User: The target is glycerol-1-phosphate dehydrogenase [NAD(P)+] from the TACK group, possibly one domain of it.

Target sequence: MTRAVAEDLASSLEPDYRILHVLTTGGLEDLMDAIKTARKSEVDLLIGVGGGKPLDITKILAAELGVRYVVVPTSASHDGIASPSVSFTLSREIEERFGRVIRVEAPTAILADTTIINRASPITFKSGFGDLVAKITAVRDWELAYKLRDEPYSEYAASMSLLSAKIAMDHAHEIRTRLEESTRILVKALIGSGVAMSIAGSSRPASGSEHMFSHALDILSSEAGVKPAPHGIQVAIGTIMMAYLQGQDWKMIKEKLIEAGVPTTAEEAGISPDMIVKALTIAHKIRERYTILGSSGLTLSAAEKLARVTGVIK
Starting binder sequence: MSDIEVIPLGEDKVAIIMNSFDALYEDLKEVVKEILDEIGPKFESNILFVSSENSSFSRLRIRRRR

Predicted starting complex, target first:
């Protein structure tokens, strides 16, 4: 589907432009080959077509070449369609391989066609909803860092991020219908979250302790040789538990996730209870970001109790 | 049709949300052309499309093994 969309768009442009194609798996070696090819070809503009992985590659290529890029999302699974960031995993791999951070910019244009996006599997919509609900805990963690560690804080970015979450949650049961109007609401909320990151100059308005939990799950899944659950599912489960720690209305958050059909338990998400608990104990170490998990994180017994009291594990 | 929604995102940035109604994506194709005219790549500029690759490498040589 993604490749066919790209080829159709490219064919319509061929009379006026010289068209080049890169097919990527989203991995580091594909990225290196793509950089080499793009530099030889003196590329003037990039158009990324797809979900998170090809869009992340597009962002990195644009940064490396010093050119602008346009995105044509084929799914609404996270705010990366609009954000000036790439996945934590890819960013970490690049830093390890090259010893430097690659800073990406937000796309110059986001061209979202709901006909295309509605062809994505239902799990992508659940993932997008989960990613939006995560803003509730991310902003609270950012406020904490501001108040306790003097970290810069933008009320505008925080408010935009929270509004995006609220709009998604107000339409929770409609997300499952995939009506054109419902899909527009989800896409616009994800764009709002991405823009909030641009305003803040960081991922703080969009990513807190719930995302650190998700990244911990990714690391543990890789070490165990198992396929990780989708990003937005991981952060949805993380949001329930971090909201509990933050003293927020975690029950209402859980109810909205259920209304949208998002998994809210380890069993529903296909994640072992032991992995949930272990991820909670290491989440604070994933990156240097002050959150409700503090500097010391959760003990094993505290993590286990948190997961049980929120119903994430039995 | 009022299916195209334009959302300015600051200086020189935009989101455009649409429903093309069919598999031919005619509205999307027209919007892409309009955006390229606005962004200003010159006629015959080199445009690079980036999209997903399946795990089969039949089209290109890829060094990485799975």
């Amino acid at each position: 589907m993604t490749r066919a969309v790209a080829e159709d768009l490219a064919s319509s442009l061929e009379p006026d432009y010289r068209i080049l194609h890169v097919l990527t798996t989203g991995g580091l070696e594909d990225l290196m080959d793509a950089i080499k090819t793009a530099r030889k070809s003196e590329v003037d503009l990039l158009i990324g077509v797809g979900g998170g992985k090809p869009l992340d590659i597009t962002k990195i290529l644009a940064a490396e070449l010093g050119v602008r890029y346009v995105v044509v999302p084929t799914s609404a699974s996270h705010d990366g369609i609009a954000s000036p960031s790439v996945s934590f995993t890819l960013s970490r791999e690049i830093e390890e391989r090259f010893g430097r951070v690659i800073r990406v910019e937000a796309p110059t244009a986001i061209l979202a066609d709901t006909t295309i996006i509605n062809r994505a599997s239902p799990i992508t919509f659940k993932s997008g909803f989960g990613d939006l609900v995560a803003k509730i805990t991310a902003v609270r963690d950012w406020e904490l860092a501001y108040k306790l560690r003097d970290e810069p804080y933008s009320e505008y970015a925080a408010s935009m991020s929270l509004l995006s979450a609220k709009i998604a949650m107000d339409h929770a049961h409609e997300i499952r219908t995939r009506l054109e109007e419902s899909t527009r609401i989800l896409v616009k909320a994800l764009i709002g979250s991405g823009v909030a990151m641009s305003i803040a100059g960081s991922s703080r308005p969009a990513s807190g302790s719930e995302h650190m939990f998700s990244h911990a799950l990714d690391i543990l899944s890789s070490e165990a040789g198992v396929k990780p659950a989708p990003h937005g599912i991981q952060v949805a489960i993380g949001t329930i538990m971090m909201a509990y720690l933050q003293g927020q209305d975690w029950k209402m958050i859980k109810e909205k996730l259920i209304e949208a059909g998002v998994p809210t338990t380890a069993e529903e998400a296909g994640i072992s209870p032991d992995m949930i608990v272990k991820a909670l104990t290491i989440a604070h170490k994933i990156r240097e970001r002050y959150t409700i998990l503090g500097s010391s994180g959760l003990t094993l017994s505290a993590a286990e109790k948190l997961a049980r009291v929120t119903g994430v594990i039995k | 049709m009022s299916d195209i929604e334009v959302i300015p995102l600051g200086e020189d940035k935009v989101a455009i949300i649409m429903n093309s109604f069919d598999a031919l994506y005619e509205d999307l194709k027209e919007v892409v052309k309009e955006i390229l005219d606005e962004i200003g790549p010159k006629f015959e500029s080199n445009i690079l499309f980036v999209s997903s690759e399946n795990s089969s490498f039949s089209r290109l040589r890829i060094r990485r093994r799975r």

Every structure and every effect on binding discussed here is computed, not measured in an experiment. Trial 1 makes Ala15→Met/Leu28→Phe/Ile47→Val. What happens?

Reply: Predicted affinity is much lower, so the parent sequence stays as it is. Ala15, on the binder's second strand, touches the target's Ile110 and Ile191; Met15 keeps only Ile191. On helix 1, Phe28 spreads from the target's Leu9 to Val72, Leu111, Asp113 and Ile116 as well. Val47, on strand 3, keeps all of Ile47's contacts. Meanwhile the binder's Asp3, Glu5 and Ile7 lose contacts with the target's Arg184 and Lys188. The added bulk at 15 or 28 may disturb the fit, but the trial can't separate them.

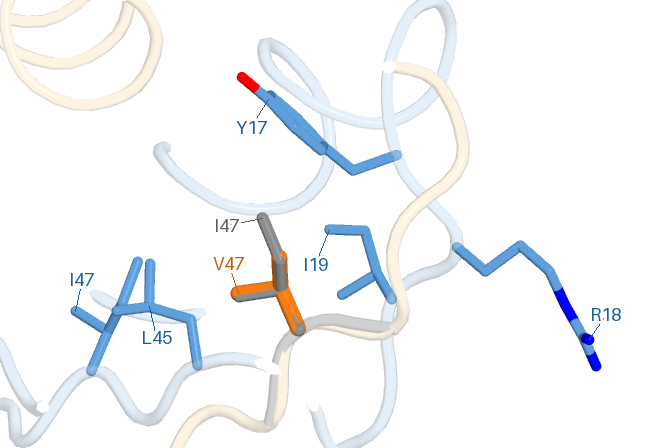
Ile47→Val in trial 1, beside the target's Tyr17, Arg18, Leu45 and Ile47, with the old side chain gray, the new one orange and target residues blue. The close-ups each come from a single predicted structure, whose polar contacts are dashed; the text follows the consensus of the predictions, so the two can differ.

User: Trial 2 tries Asn19→His/Glu44→Leu/Ser51→Leu on the same parent sequence. Does that help?

Reply: No, predicted affinity is lower. His19, in the loop after strand 2, still hydrogen-bonds to the target's Thr114 and Thr115. Leu51, on strand 3, keeps its backbone pairing with Val22 and Thr24 and gains contact with Arg3 and Leu23. The visible loss is at 44, in the loop before strand 3: Glu44 has a salt bridge with the target's Arg18 and backbone pairing with Asp16, and Leu44 has neither. The lost pairing may be part of the cause, though three substitutions came together.

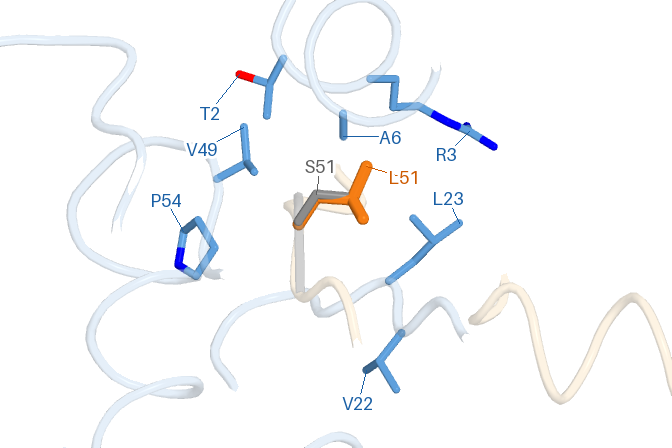
Ser51→Leu in trial 2, near the target's Arg3, Val22 and Leu23.

User: And Asp3→Lys/Phe21→Pro/Val32→Leu/Phe43→Lys in trial 3?

Reply: Predicted affinity is higher, and all four substitutions carry forward into a new parent sequence. Lys43, in the loop before strand 3, forms a salt bridge with the target's Asp16, which Phe43 only touched. Leu32, on helix 1, keeps Leu9, Leu13 and Leu111 and adds the target's Ile47. Other changes look less favorable: Lys3 keeps its backbone hydrogen bond to Arg184 but puts a like charge nearby, and Pro21 loses a backbone bond to Thr115. The opposite charges at 43 may account for some of the gain; the trial doesn't isolate them.

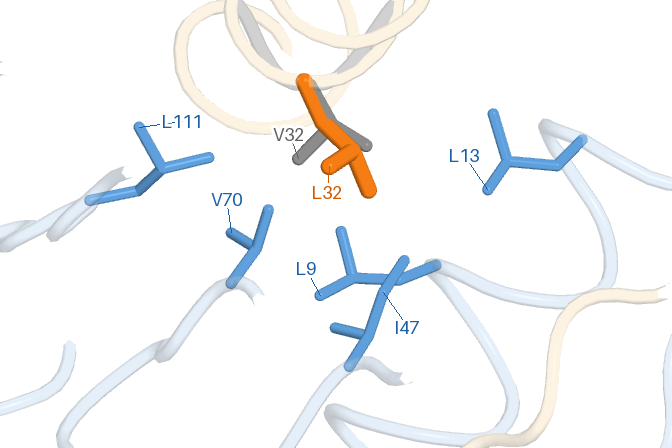
Val32→Leu in trial 3, among the target's Leu9, Leu13, Ile47 and Leu111.

User: Trial 4 builds on that with Ser20→His/Ser45→Glu/Asn46→Gln/Ile62→Asn. What is the result?

Reply: Predicted affinity is lower, and none of it is kept. Glu45, in the loop entering strand 3, sits close to the target's Asp44, another negative charge, and that repulsion is a plausible reason. Next to it, Gln46 gives up Asn46's side-chain bonds to the backbone of Ser41 and Glu42 and bonds to Arg18 instead. His20, after strand 2, keeps a side-chain hydrogen bond to Asp113 but loses the backbone one. Position 62 touches nothing on the target before or after.

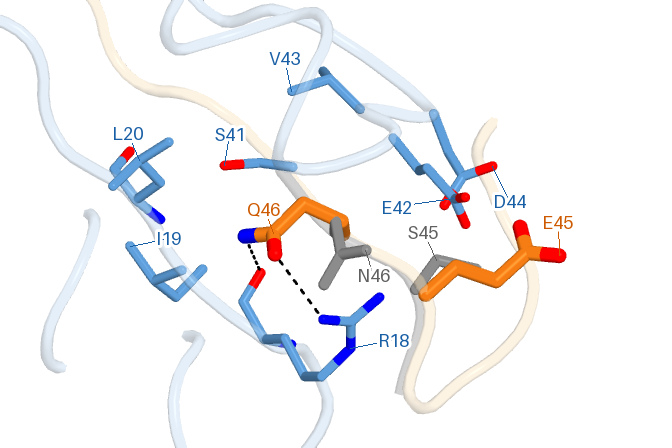
Asn46→Gln and Ser45→Glu in trial 4, near the target's Arg18, Ser41, Glu42 and Asp44.

User: How does Val14→Leu/Ala23→Asp/Glu53→Pro/Leu60→Phe do in trial 5?

Reply: Predicted affinity is about the same, so the parent sequence stands. Asp23, in the loop before helix 1, gains a salt bridge with the target's Arg119. Against that, Pro53, just past strand 3, loses Glu53's backbone pairing with Thr24. Leu14, on strand 2, keeps its backbone pairing with Thr108 and Ile110 but loses contact with Ala109. Residue 60 has no steady contact either way. The gain and the losses may simply offset each other.

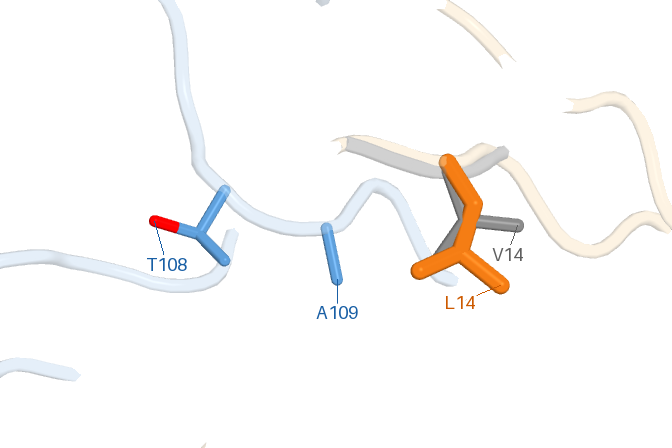
Val14→Leu in trial 5, beside the target's Thr108 and Ala109.

User: Trial 6 makes Leu32→Glu/Asn46→His/Phe49→Tyr. Better or worse?

Reply: Worse: predicted affinity is lower. Glu32 places a negative charge among the target's Leu9, Leu13 and Leu111 and loses Ile47, a poor match of polarity that may explain the drop. His46 keeps a bond to Ser41's backbone but not to Glu42's. Tyr49, in the middle of strand 3, keeps every contact Phe49 had, so its share in the result is unclear.

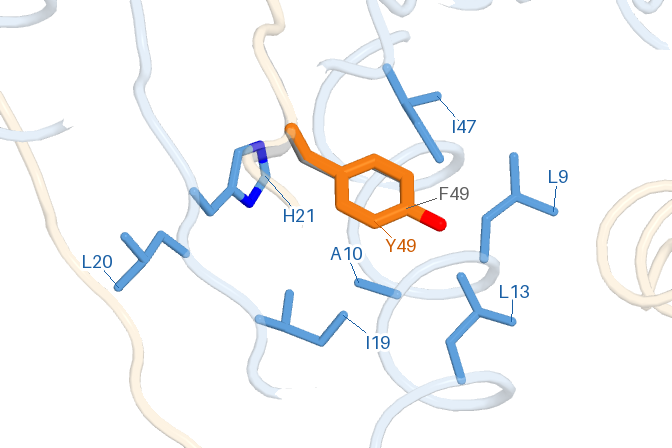
Phe49→Tyr in trial 6, surrounded by the target's Leu9, Ala10, Leu13, Ile19 and Ile47.

User: What about Glu44→Lys/Glu53→Leu/Arg61→Ala, trial 7?

Reply: No real change in predicted affinity, and the parent sequence is retained. Lys44 keeps the backbone pairing with the target's Asp16 despite its reversed charge. Leu53 keeps its pairing with Thr24 and its contact with Leu23. Residue 61 has no steady contact in either version. The surviving backbone bonds may be why 44 and 53 tolerate these side chains.

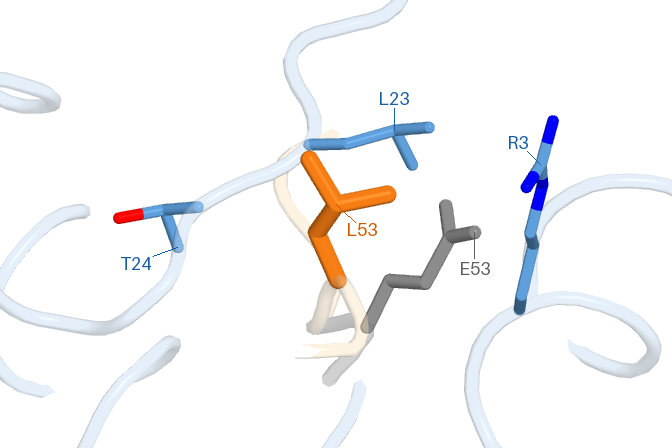
Glu53→Leu in trial 7, near the target's Leu23 and Thr24.

User: In trial 8, Lys42→Arg/Lys43→Arg/Ile47→Lys. Does extra positive charge at 47 pay off?

Reply: It doesn't; predicted affinity is lower. Ile47 rests against the target's Tyr17 and Ile47 and pairs by backbone with Arg18 and Leu20. Lys47 loses all of that, sits near Arg18's like charge, and pairs with Asp44 instead. Arg43 also loses the salt bridge with Asp16, while Arg42 gives up only a marginal contact with Tyr17. A charge replacing a greasy side chain at 47 is a likely contributor, but the shift at 43 clouds the picture.

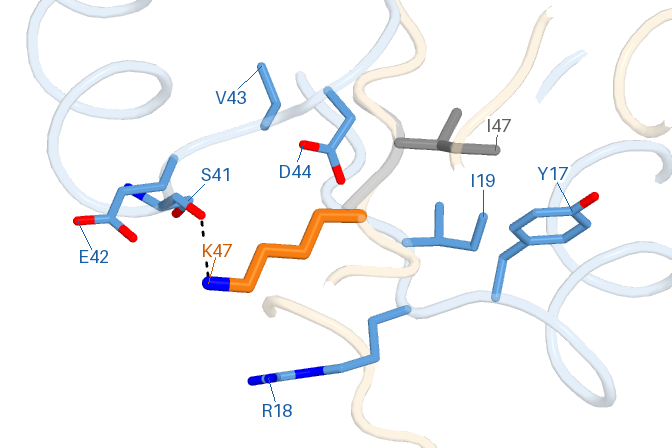
Ile47→Lys in trial 8, near the target's Tyr17, Arg18, Ser41 and Asp44.

User: Trial 9 pairs two aromatic substitutions with a distant one: Ile17→Phe/Tyr25→Phe/Arg63→Ser.

Reply: Predicted affinity barely moves, so nothing is adopted. Phe17, on strand 2, reaches further, adding the target's Ala112, Val187 and Ile191 to Arg184 and Lys188, but its backbone bond to Arg184 disappears. Phe25, in the loop before helix 1, keeps Ile116 and Arg119 and trades Val5 and Asp8 for Thr115. Ala15 loses its contacts with Ile110 and Ile191. Residue 63 has no steady contact before or after. The wider reach at 17 may be cancelled by these losses.

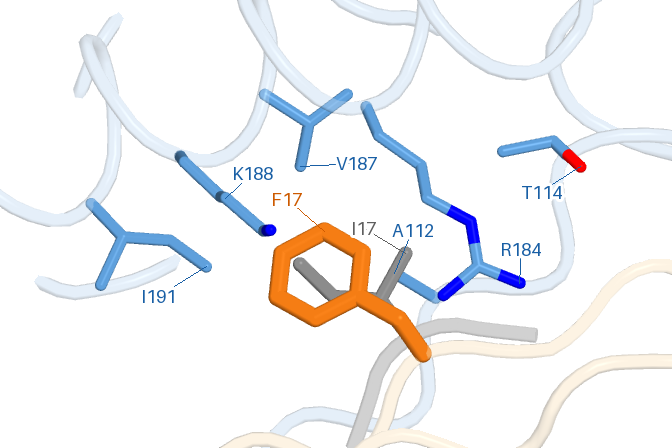
Ile17→Phe in trial 9, near the target's Ala112, Arg184, Val187, Lys188 and Ile191.

User: And Lys42→Glu/Lys43→Arg/Glu53→Gln/Arg65→Lys in trial 10?

Reply: Again predicted affinity is about the same, and the parent sequence is unchanged. Arg43 holds the salt bridge with the target's Asp16 this time, so a positive charge is preserved where it seems useful. Gln53 keeps its backbone pairing with Thr24 and touches Thr25 too. Glu42 only grazes Tyr17, as Lys42 did, and residue 65 has no steady contact in either version.

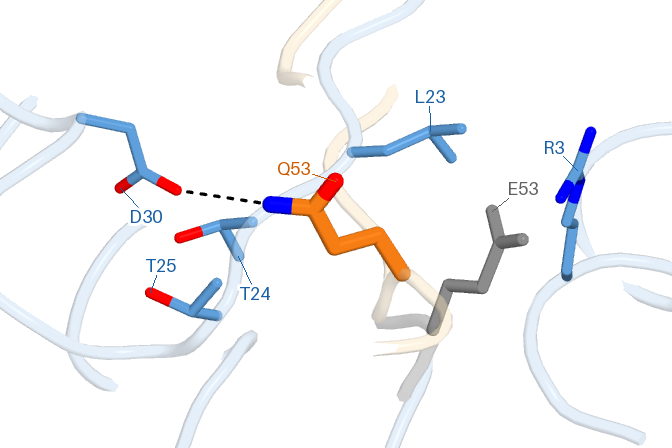
Glu53→Gln in trial 10, near the target's Leu23, Thr24 and Thr25.

User: Trial 11 is Asp12→Leu/Asn19→Phe/Lys29→Arg. What does the prediction say?

Reply: Lower predicted affinity. Asn19 hydrogen-bonds to the target's Thr114 and Thr115 and touches Glu180; Phe19 keeps only Glu180. Its side chain cannot form such hydrogen bonds, which is a possible reason for the drop. On helix 1, Arg29 gains a salt bridge with Asp8, evidently not enough to compensate. Leu12, before strand 2, grazes Thr108 just as Asp12 did.

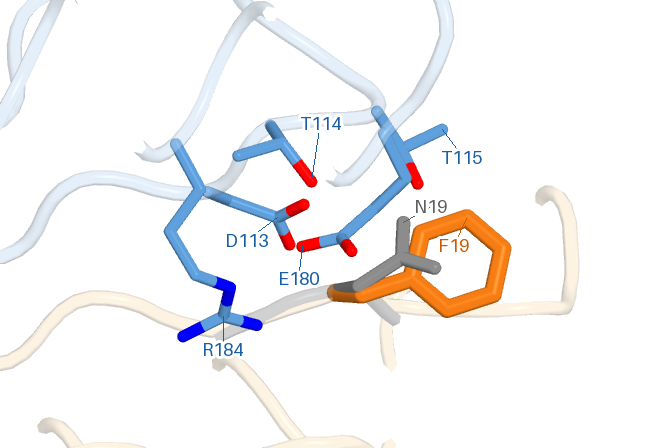
Asn19→Phe in trial 11, near the target's Thr114, Thr115 and Glu180.

User: Trial 12 trims side chains with Tyr25→Thr/Leu28→Ala and flips a charge with Lys33→Glu. Is there a cost?

Reply: Almost none: predicted affinity is about the same, and the parent sequence stays. Thr25 keeps the target's Ile116 but loses Val5, Asp8 and Arg119. Ala28 has only slight contact with Leu9 and Leu111. Glu33, on helix 1, still hydrogen-bonds to Ser12 but loses Leu13. The contacts don't explain why so much trimming goes unpunished.

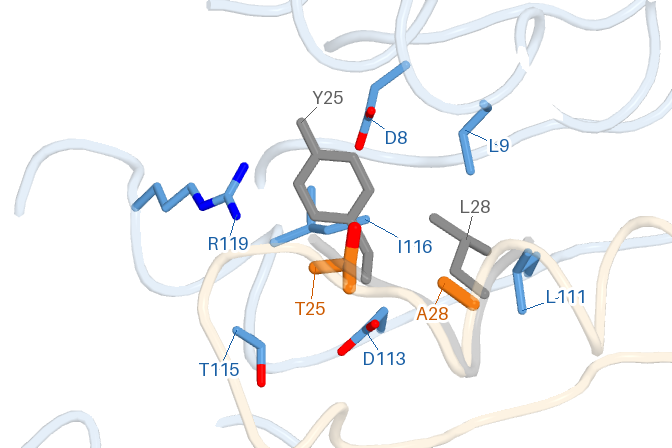
Tyr25→Thr and Leu28→Ala in trial 12, near the target's Leu9, Leu111, Ile116 and Arg119.

User: Trial 13 returns to position 14, with Val14→Leu/Ile17→Val/Pro41→Ile.

Reply: Predicted affinity is higher, and all three substitutions join the parent sequence. Leu14 keeps its backbone pairing with Thr108 and Ile110 and, unlike in trial 5, its contact with the target's Ala109. Val17 keeps the backbone bond to Arg184 but loses Lys188. Ile41, in the loop after helix 1, touches Tyr17 and Leu45 just as Pro41 did. Elsewhere, Leu28 gains Asp113 and Ile35 gains Leu111. These modest shifts don't clearly explain the improvement.

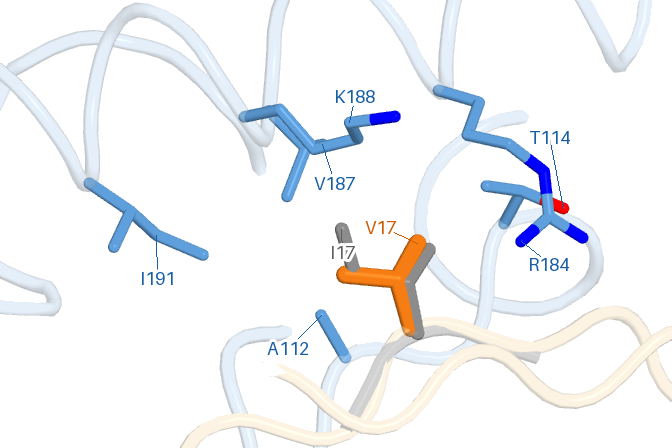
Ile17→Val in trial 13, near the target's Arg184, Val187 and Lys188.

User: From that new parent sequence, trial 14 makes Lys3→Asp/Leu28→Ala/Glu44→Gly.

Reply: Predicted affinity is about the same, so the parent sequence is kept. Asp3 restores the starting residue and removes the like charge near the target's Arg184, with the backbone bond intact. Ala28 keeps Asp113 but loses Leu9 and Leu111. Gly44 still pairs with Asp16 through its backbone, which fits the idea that the backbone matters more than the side chain there.

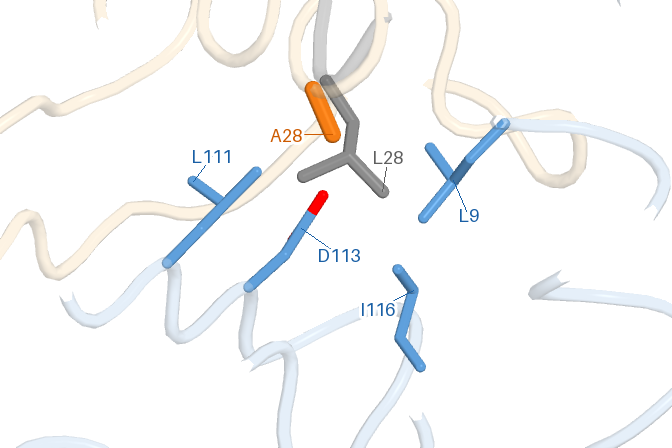
Leu28→Ala in trial 14, near the target's Leu9, Leu111 and Asp113.

User: Trial 15 makes Lys13→Glu/Ser20→Lys/Ser51→Asn/Glu53→His. How does it compare?

Reply: Predicted affinity is much lower, and the substitutions are dropped. Ser20 bonds to the target's Asp113 through both backbone and side chain; Lys20 loses both and keeps only a backbone bond to Thr115. That loss is a plausible reason, though not an isolated one. Glu13, before strand 2, still touches Thr108. Asn51 and His53 keep their backbone pairing, and each adds a contact, with Ala6 and Thr24 respectively.

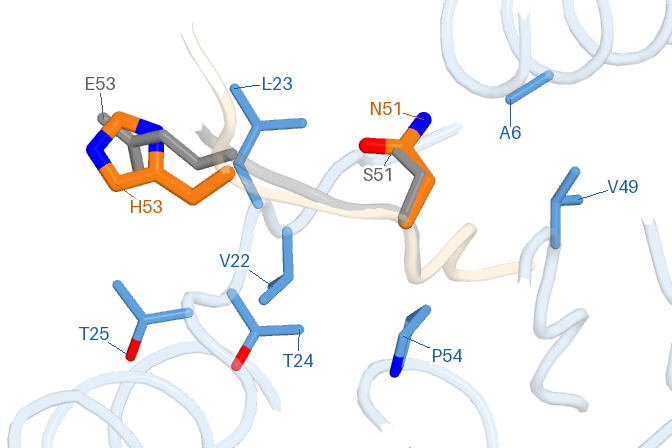
Ser51→Asn and Glu53→His in trial 15, near the target's Ala6, Leu23 and Thr24.

User: Which design comes out best overall, and what does this target want from a binder?

Reply: The design from trial 13 is best, with predicted affinity much higher than the start's. It carries Asp3→Lys/Val14→Leu/Ile17→Val/Phe21→Pro/Val32→Leu/Pro41→Ile/Phe43→Lys.

Final binder sequence: MSKIEVIPLGEDKLAIVMNSPDALYEDLKEVLKEILDEIGIKKESNILFVSSENSSFSRLRIRRRR

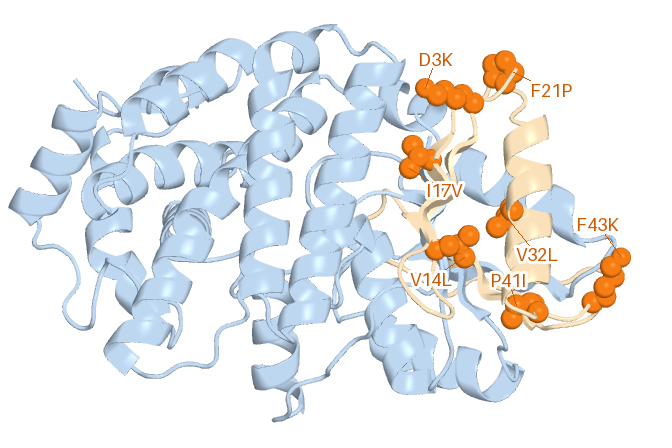
The whole final complex, with the target pale blue, the binder pale orange and the side chains that differ from the start as orange spheres.

User: So what should a designer carry away?

Reply: The predictions favor a binder whose two strands extend the target's own: strand 2 pairs with Thr108 to Thr114, and strand 3 with Arg18 to Thr24. Between them, helix 1 needs greasy side chains against the target's Leu9, Leu13 and Leu111. Leucine suits position 32, and a charge there looks unwise.

On strand 3, position 47 favors an aliphatic side chain beside Tyr17 and Ile47, not a lysine near Arg18. Phe49 fills a greasy pocket; tyrosine there is unproven. On strand 2, leucine or valine fits at 14, and 17 accepts aliphatic or aromatic residues. Small Ala15 is the safer choice.

In the loops, a positive charge at 43 suits Asp16, and a small serine at 20 suits Asp113. Asn19 is better left polar, and a negative charge at 45 is best avoided near Asp44. Positions 28 and 53 tolerate several side chains, as does 44 when its backbone pairing with Asp16 survives. Most of these lessons come from substitutions made together, so they are leads to test one at a time.